# A nanobody against the Spiribacter HigA antidote protein, swap by swap

The starting design is a 125-residue nanobody that sets all three CDR loops against a largely helical face of its target, a HigA-family addiction module antidote protein from Spiribacter.

Target: MTGFAPLDGDKRPDAVDQALAPIPPGEVLTDQFMRPRSIRPTLLARAIRVPVNRITEIQCGRRRITAQTALLFARYFSTSPEFWMRLQMEYDLRAARLSRSTRAHLLDISRHVPLPPGHKAKG

Starting nanobody: QVQLVESGGGSVQAGGSLRLSCAASGRTSSILATAWFRQAPGKERENVAVISHGTGKTYYAESVKGRFTISRDNAKNTVYLQMNSLKPEDTAVYYCAARALIIIGGDSYEWEDYWGQGTQVTVSS

The two are predicted to dock like this:
């Protein structure tokens, strides 16, 4: 886990990972791929043959990057599709962990405890 | 690769104002978000405000909402925290932090977090 550094050398625990709002993949698309290349949403949409609202909704965080879209971005920007899917997966998990309803639900779930060898479950 | 320097801390009477600055240098184009944190003596560090570099969207802790404003000047690579209506409970060391995306070979990436040295804010009654 690259975001969790050991506490050697007087480094503070890394609360930034836990406290910062998760970064939506659409912000990475916009700030690290489109803006540096002067690519506007209409140009990208035309280049990968999708409606422009798919691009703008991803940029604003209203739409997820699906595997299909990841393949299109990967082709156009010369990345792997896994690059985009990892960004989406990380965002989804961090957002879910920050959700109050998800936290409450998790507190109600007990971990599975395996039965000892030779023990038979009843019922 | 990124260095952050806070400035603007100091002492002020309750009800007063201060403006903190977080100047970034180095590979600042890789930064996607900047945040202010604070830590009072004997307390846990808390996030105060966050700004997205891509969208400009901002987030605030409930304890500072309406009194503090985070903003960014792209041309100066500087993020500000305008602190108004200061209260003694705002006394703390304030830190800026930045989260950057480091793209590796077009196939992968790593998140890098950078921290400033901190600047003291003291609000007396």
């Amino acid at each position: 886990m690259t975001g969790f550094a050991p506490l050697d050398g007087d480094k503070r625990p890394d609360a930034v990972d836990q406290a910062l709002a998760p970064i939506p993949p659409g912000e990475v698309l916009t700030d690290q791929f489109m803006r540096p290349r002067s690519i506007r949403p209409t140009l990208l949409a035309r280049a990968i043959r999708v409606p422009v609202n798919r691009i703008t909704e991803i940029q604003c965080g209203r739409r997820r990057i699906t595997a299909q879209t990841a393949l299109l971005f990967a082709r156009y920007f010369s990345t792997s599709p896994e690059f985009w899917m990892r960004l989406q997966m990380e965002y989804d998990l961090r957002a879910a962990r920050l959700s109050r309803s998800t936290r409450a639900h998790l507190l109600d779930i007990s971990r599975h405890v395996p039965l000892p060898p030779g023990h038979k479950a009843k019922g | 690769q990124v260095q952050l320097v806070e400035s603007g801390g100091g002492s002020v009477q309750a009800g007063g104002s201060l403006r903190l600055s977080c100047a970034a240098s180095g590979r600042t184009s890789s930064i996607l978000a900047t945040a202010w944190f604070r830590q009072a003596p004997g307390k846990e560090r808390e996030n105060v405000a966050v700004i997205s570099h891509g969208t400009g969207k901002t987030y605030y802790a409930e304890s500072v909402k309406g009194r503090f404003t985070i903003s960014r000047d792209n041309a100066k690579n500087t993020v500000y925290l305008q602190m108004n209506s200061l209260k003694p409970e705002d006394t703390a060391v304030y830190y800026c932090a930045a989260r950057a995306l480091i793209i590796i070979g077009g196939d992968s990436y790593e998140w890098e977090d950078y921290w400033g040295q901190g600047t003291q804010v003291t609000v007396s009654s």

Numbering is sequential along each chain, with no antibody scheme. CDR1 lies against target I23, D31 and Q32, while CDR2 meets E27 and R35. CDR3 covers the target's hydrophobic V28, F33, F83 and L87 and hydrogen-bonds to R86 and E90, and the framework rests on target V16 and A19. All structures and binding outcomes here are computed, and none has been measured. Each round modifies the parent, the best design so far.

## Round 1: L32->M

Binder L32, in CDR1, sits against target I23, D31 and Q32. With methionine there, predicted binding is improved, and this becomes the parent. The pose shifts, and M32 keeps those neighbours while adding target E27 and V28. A longer, flexible hydrophobic chain probably follows this helix better than a branched one.

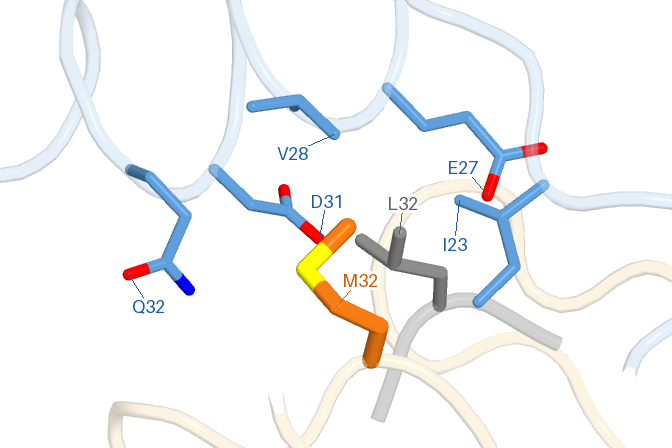
L32->M, with the old side chain in gray, the new in orange, and target I23, E27, V28, D31 and Q32 in blue. Here and below, any dashes link polar atoms that lie close in one sampled model; some don't hold up in repeat predictions, and the text doesn't count them.

## Round 2: G54->N, G106->T, Y109->N

In the parent, G54 in CDR2 and G106 in CDR3 make backbone hydrogen bonds to target D31 and S80, respectively. Y109, also in CDR3, lies across target F83, R86, L87 and E90, with hydrogen bonds as well. Predicted affinity decreases sharply, so the parent stays.

T106 keeps its bond, N54 merely leans on D31, and N109 no longer reaches E90 in the shifted pose. Losing the aromatic ring is a plausible cause, but the swaps cannot be separated here.

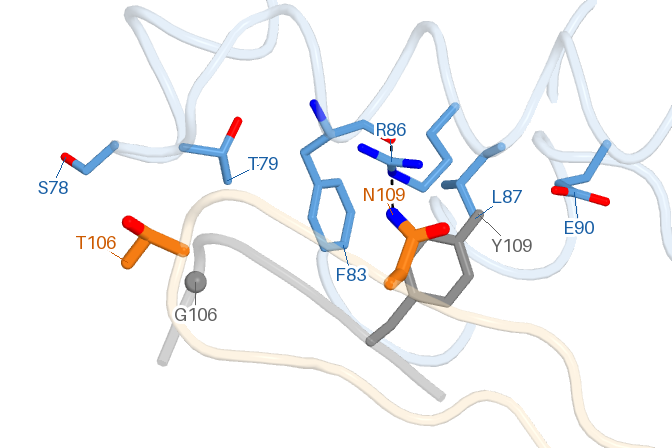
Y109->N and G106->T beside target S78, T79, F83, R86, L87 and E90.

## Round 3: G54->D

Binder G54, whose backbone bonds to target D31, now changes alone. Predicted binding is essentially unchanged, and glycine stays. The aspartate forms a salt bridge with target R35 but also sits near the acidic E27 and D31, so attraction and repulsion may cancel.

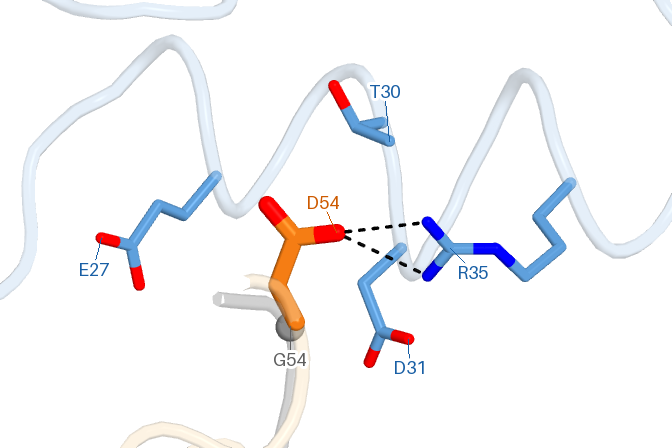
G54->D among target E27, T30, D31 and R35.

## Round 4: S52->R

S52 in CDR2 hydrogen-bonds to target E27. The arginine variant is expected to be a stronger binder and is carried forward, with M32 already in place. R52 makes a salt bridge to E27 and lies against target P24. Its charge and reach both seem to suit this acidic spot.

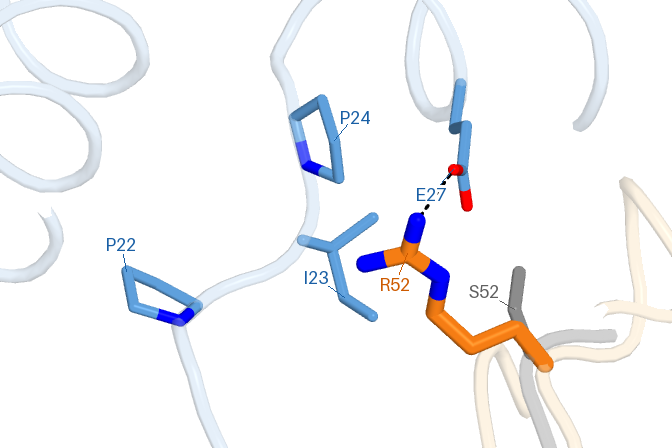
S52->R with target P22, I23, P24 and E27.

## Round 5: M32->L, L101->Q, D113->H

Binder M32 spans the target patch from I23 to Q32. In CDR3, L101 touches target V28, and D113 only grazes T2 and G3. The result is a large predicted loss, and the set is dropped.

The model cannot place this variant reliably, so there are no new contacts to read. Reversing the first swap and putting a polar amide beside V28 could both contribute.

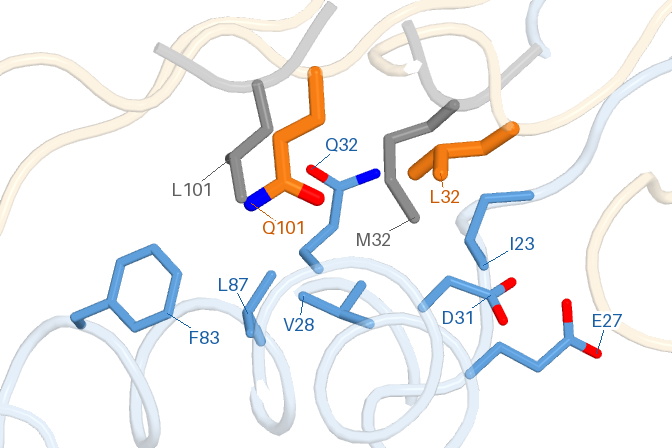
M32->L and L101->Q with target residues including I23, V28, Q32 and L87.

## Round 6: W111->Y

W111 in CDR3 covers target I23 and V28 and hydrogen-bonds to E90. With tyrosine, predicted binding is reduced, so tryptophan remains. Y111 holds on to I23 alone, suggesting that the smaller ring cannot span the site.

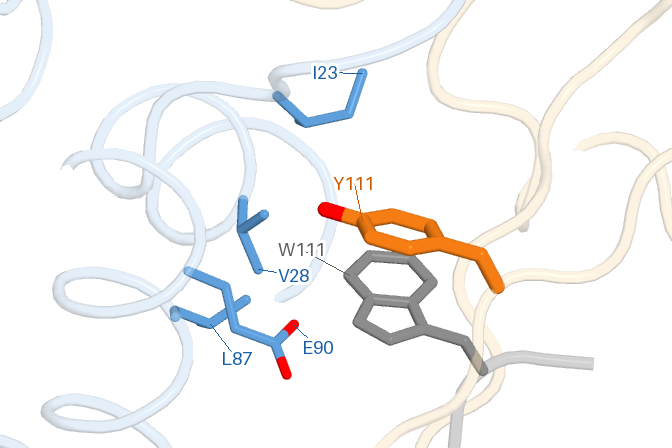
W111->Y near target I23, V28, L87 and E90.

## Round 7: M32->Q

Binder M32 contacts target I23, E27, V28, D31 and Q32. The glutamine variant is less likely to bind, by the model, and is set aside. The pose moves, and the new side chain retains only target I23 and Q32. Glutamine is about as long as methionine, so hydrophobic character appears to matter along with reach.

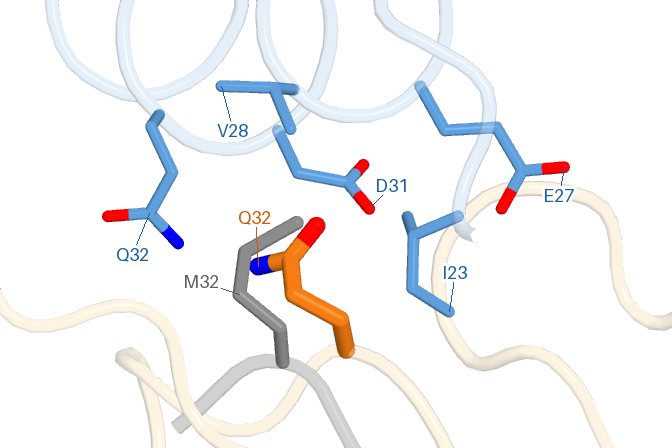
Binder M32->Q against target I23, E27, V28, D31 and Q32.

## Round 8: S30->E, R52->H, Y109->V

S30 in CDR1 brushes target Q32, binder R52 pairs with target E27, and binder Y109 lies along the target helix from F83 to E90. Predicted binding is greatly reduced, and none of the swaps is kept.

No trustworthy pose emerges. Histidine would probably give up the salt bridge, and valine lacks tyrosine's ring and hydroxyl, but each swap's share is unknown.

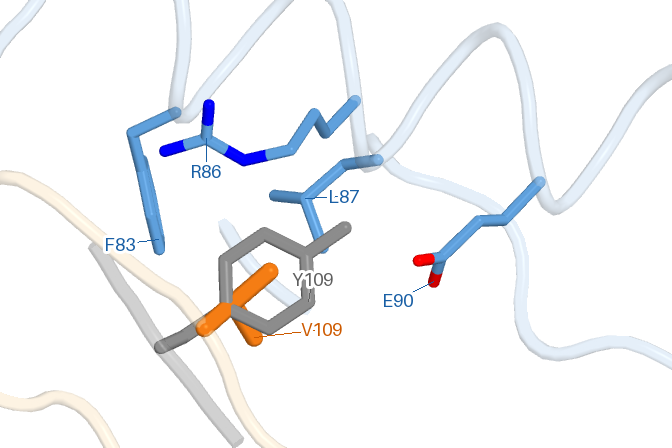
Y109->V with target F83, R86, L87 and E90.

## Round 9: L101->Y

Binder L101 rests on target V28. The tyrosine variant is expected to be a much weaker binder, and leucine stays. Y101 keeps V28 and adds target L87, but the pose shifts and its CDR3 neighbours let go: D107 loses its hydrogen bond to target S80, Y109 its bond to the L87 backbone, and W111 its contact with V28. The ring may be too bulky to fit without displacing the loop.

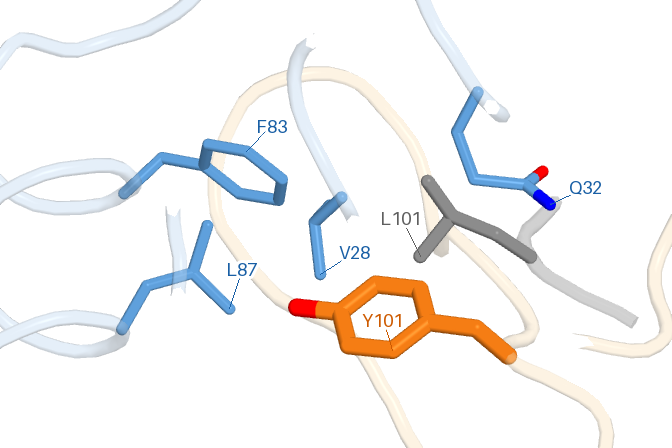
L101->Y among target V28, Q32, F83 and L87.

## Round 10: Y109->D

Binder Y109 lies on target F83, R86, L87 and E90, hydrogen-bonding to E90 and to the backbone of R86 and L87. Aspartate brings a large predicted loss and is discarded. D109 touches F83 and makes a salt bridge to R86, but the rest of that network is gone. A charge pair apparently cannot replace a broad ring that both packs and hydrogen-bonds.

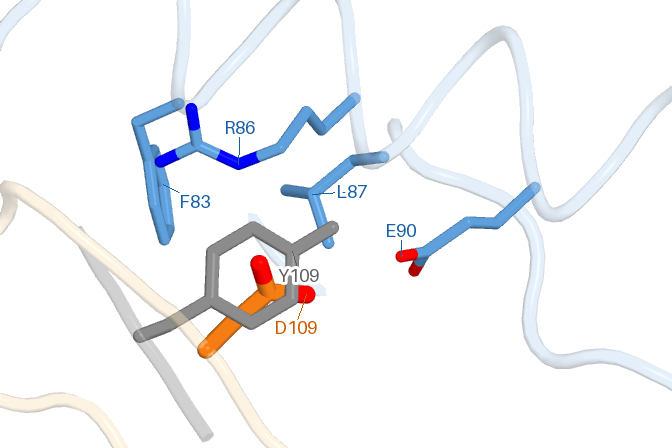
Y109->D beside target F83, R86, L87 and E90.

## Round 11: W111->M

Binder W111 links target I23, V28 and E90. With methionine, predicted affinity decreases, and the parent stands. Like tyrosine before it, M111 reaches only I23, and binder Y109 also loses its packing against E90. Hydrophobicity alone seems insufficient without the breadth of the indole.

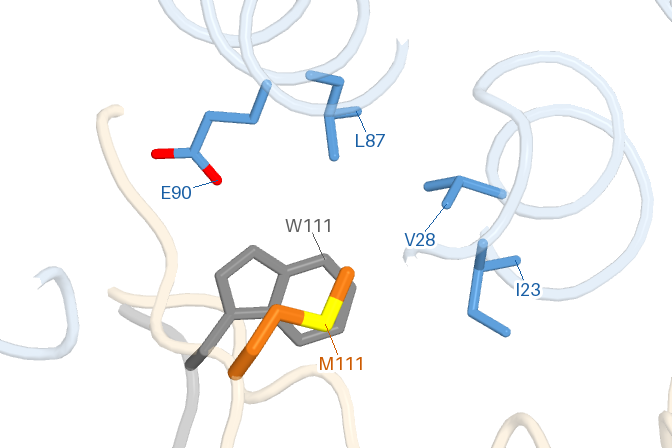
W111->M with target I23, V28, L87 and E90.

## Round 12: D113->Y

Binder D113 has only glancing contact with target T2 and G3. Predicted binding is about the same with tyrosine, which is not adopted. In a shifted pose, Y113 packs against target D17 and hydrogen-bonds to it. The contacts do not explain why this brings no benefit.

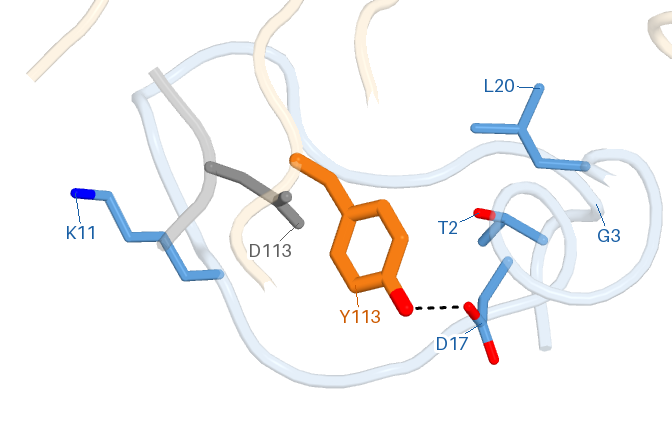
D113->Y with target T2, G3, K11, D17 and L20.

## Round 13: I103->M

I103 in CDR3 nestles against target F33 and F83. Methionine leaves predicted affinity roughly level, so isoleucine stays. The pose adjusts, M103 trades F83 for target Q32, and binder E110 gains a salt bridge to target R86. This looks like an even exchange.

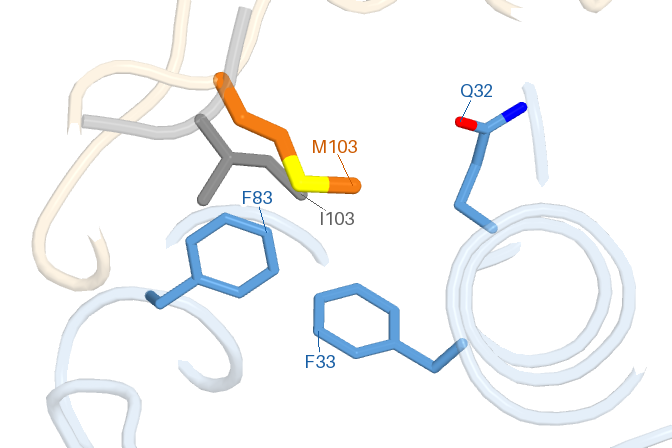
I103->M next to target Q32, F33 and F83.

## Round 14: A33->Y, I103->N, W111->D

A33 in CDR1 scarcely reaches target I23. Binder I103 meets target F33 and F83, and binder W111 meets target I23, V28 and E90. By the model, this variant is far less likely to bind, and it is dropped.

Y33 engages target L20 and I23, but N103 finds no stable partner and D111 puts a negative charge near E90. The pose shifts, and binder M32 loses much of its patch. Making two hydrophobic positions polar probably outweighs anything Y33 adds, though no swap is isolated.

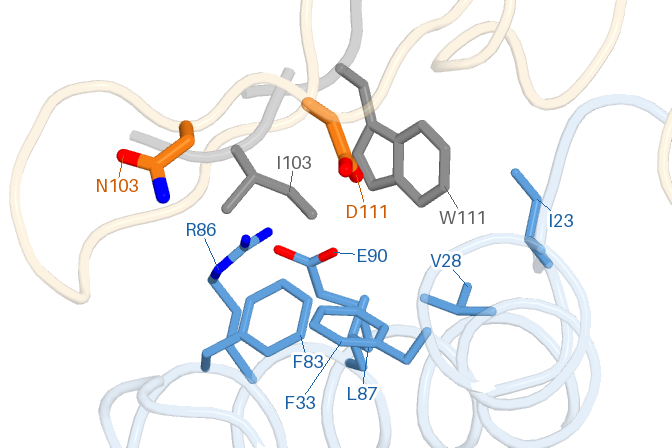
W111->D and I103->N with target residues including I23, V28, F33, F83 and E90.

## Round 15: G54->A, A97->Y, L101->I

Binder G54 bonds through its backbone to target D31. In CDR3, A97 has no consistent contact and L101 touches target V28. Together the swaps give a predicted gain, and all are kept.

A54 packs against target E27 and D31, with its backbone now bonded to R35. Y97 reaches target L20, and I101 touches target Q32 as well as V28. Binder A35 and F37 also settle on L20, and framework N47 bonds to the backbone of target V16. Better burial of L20 is a reasonable explanation, but no single swap can take the credit.

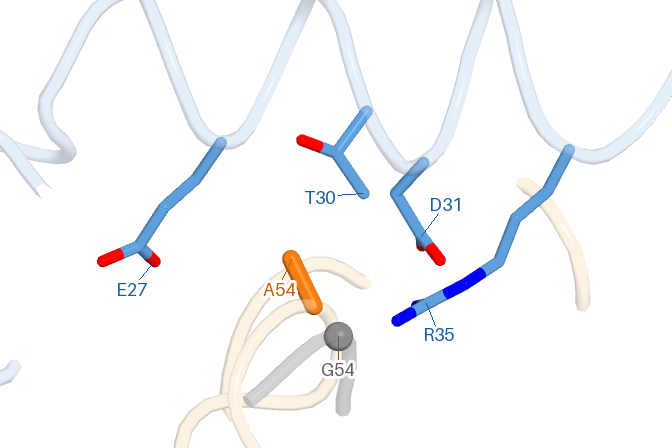
G54->A beside target E27, T30, D31 and R35.

## The resulting design and what the target wants

The best design carries L32->M, S52->R, G54->A, A97->Y and L101->I. It is expected to be a much stronger binder than the start, and its interface is modelled with confidence.

Final nanobody: QVQLVESGGGSVQAGGSLRLSCAASGRTSSIMATAWFRQAPGKERENVAVIRHATGKTYYAESVKGRFTISRDNAKNTVYLQMNSLKPEDTAVYYCYARAIIIIGGDSYEWEDYWGQGTQVTVSS

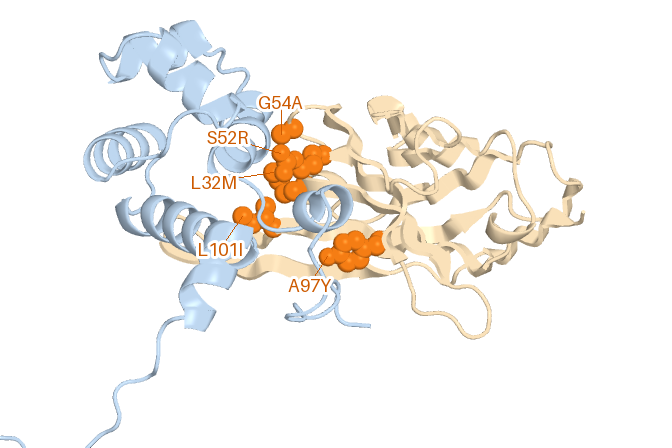
The whole final complex, with the target in pale blue, the binder in pale orange, and side chains that differ from the start as orange spheres.

The predictions favor a well-fitted hydrophobic core. On the binder, that means tyrosine at 109 along target F83 to E90, tryptophan at 111 across target I23 and V28, and a long, flexible, nonpolar methionine at 32. Beside this core they favor a positive arginine at 52, facing target E27.

Medium-sized aliphatic side chains suit binder 101, and either isoleucine or methionine serves at 103. Tyrosine at 97 over target L20 and alanine at 54 are supported only in combination with isoleucine at 101.

The predictions argue against smaller or charged replacements at binder 109 and 111, a polar amide at 32, and a bulky ring at 101. New contacts alone, as with aspartate at 54 or tyrosine at 113, need not improve predicted binding, and they are a poor trade when they cost the existing CDR3 contacts.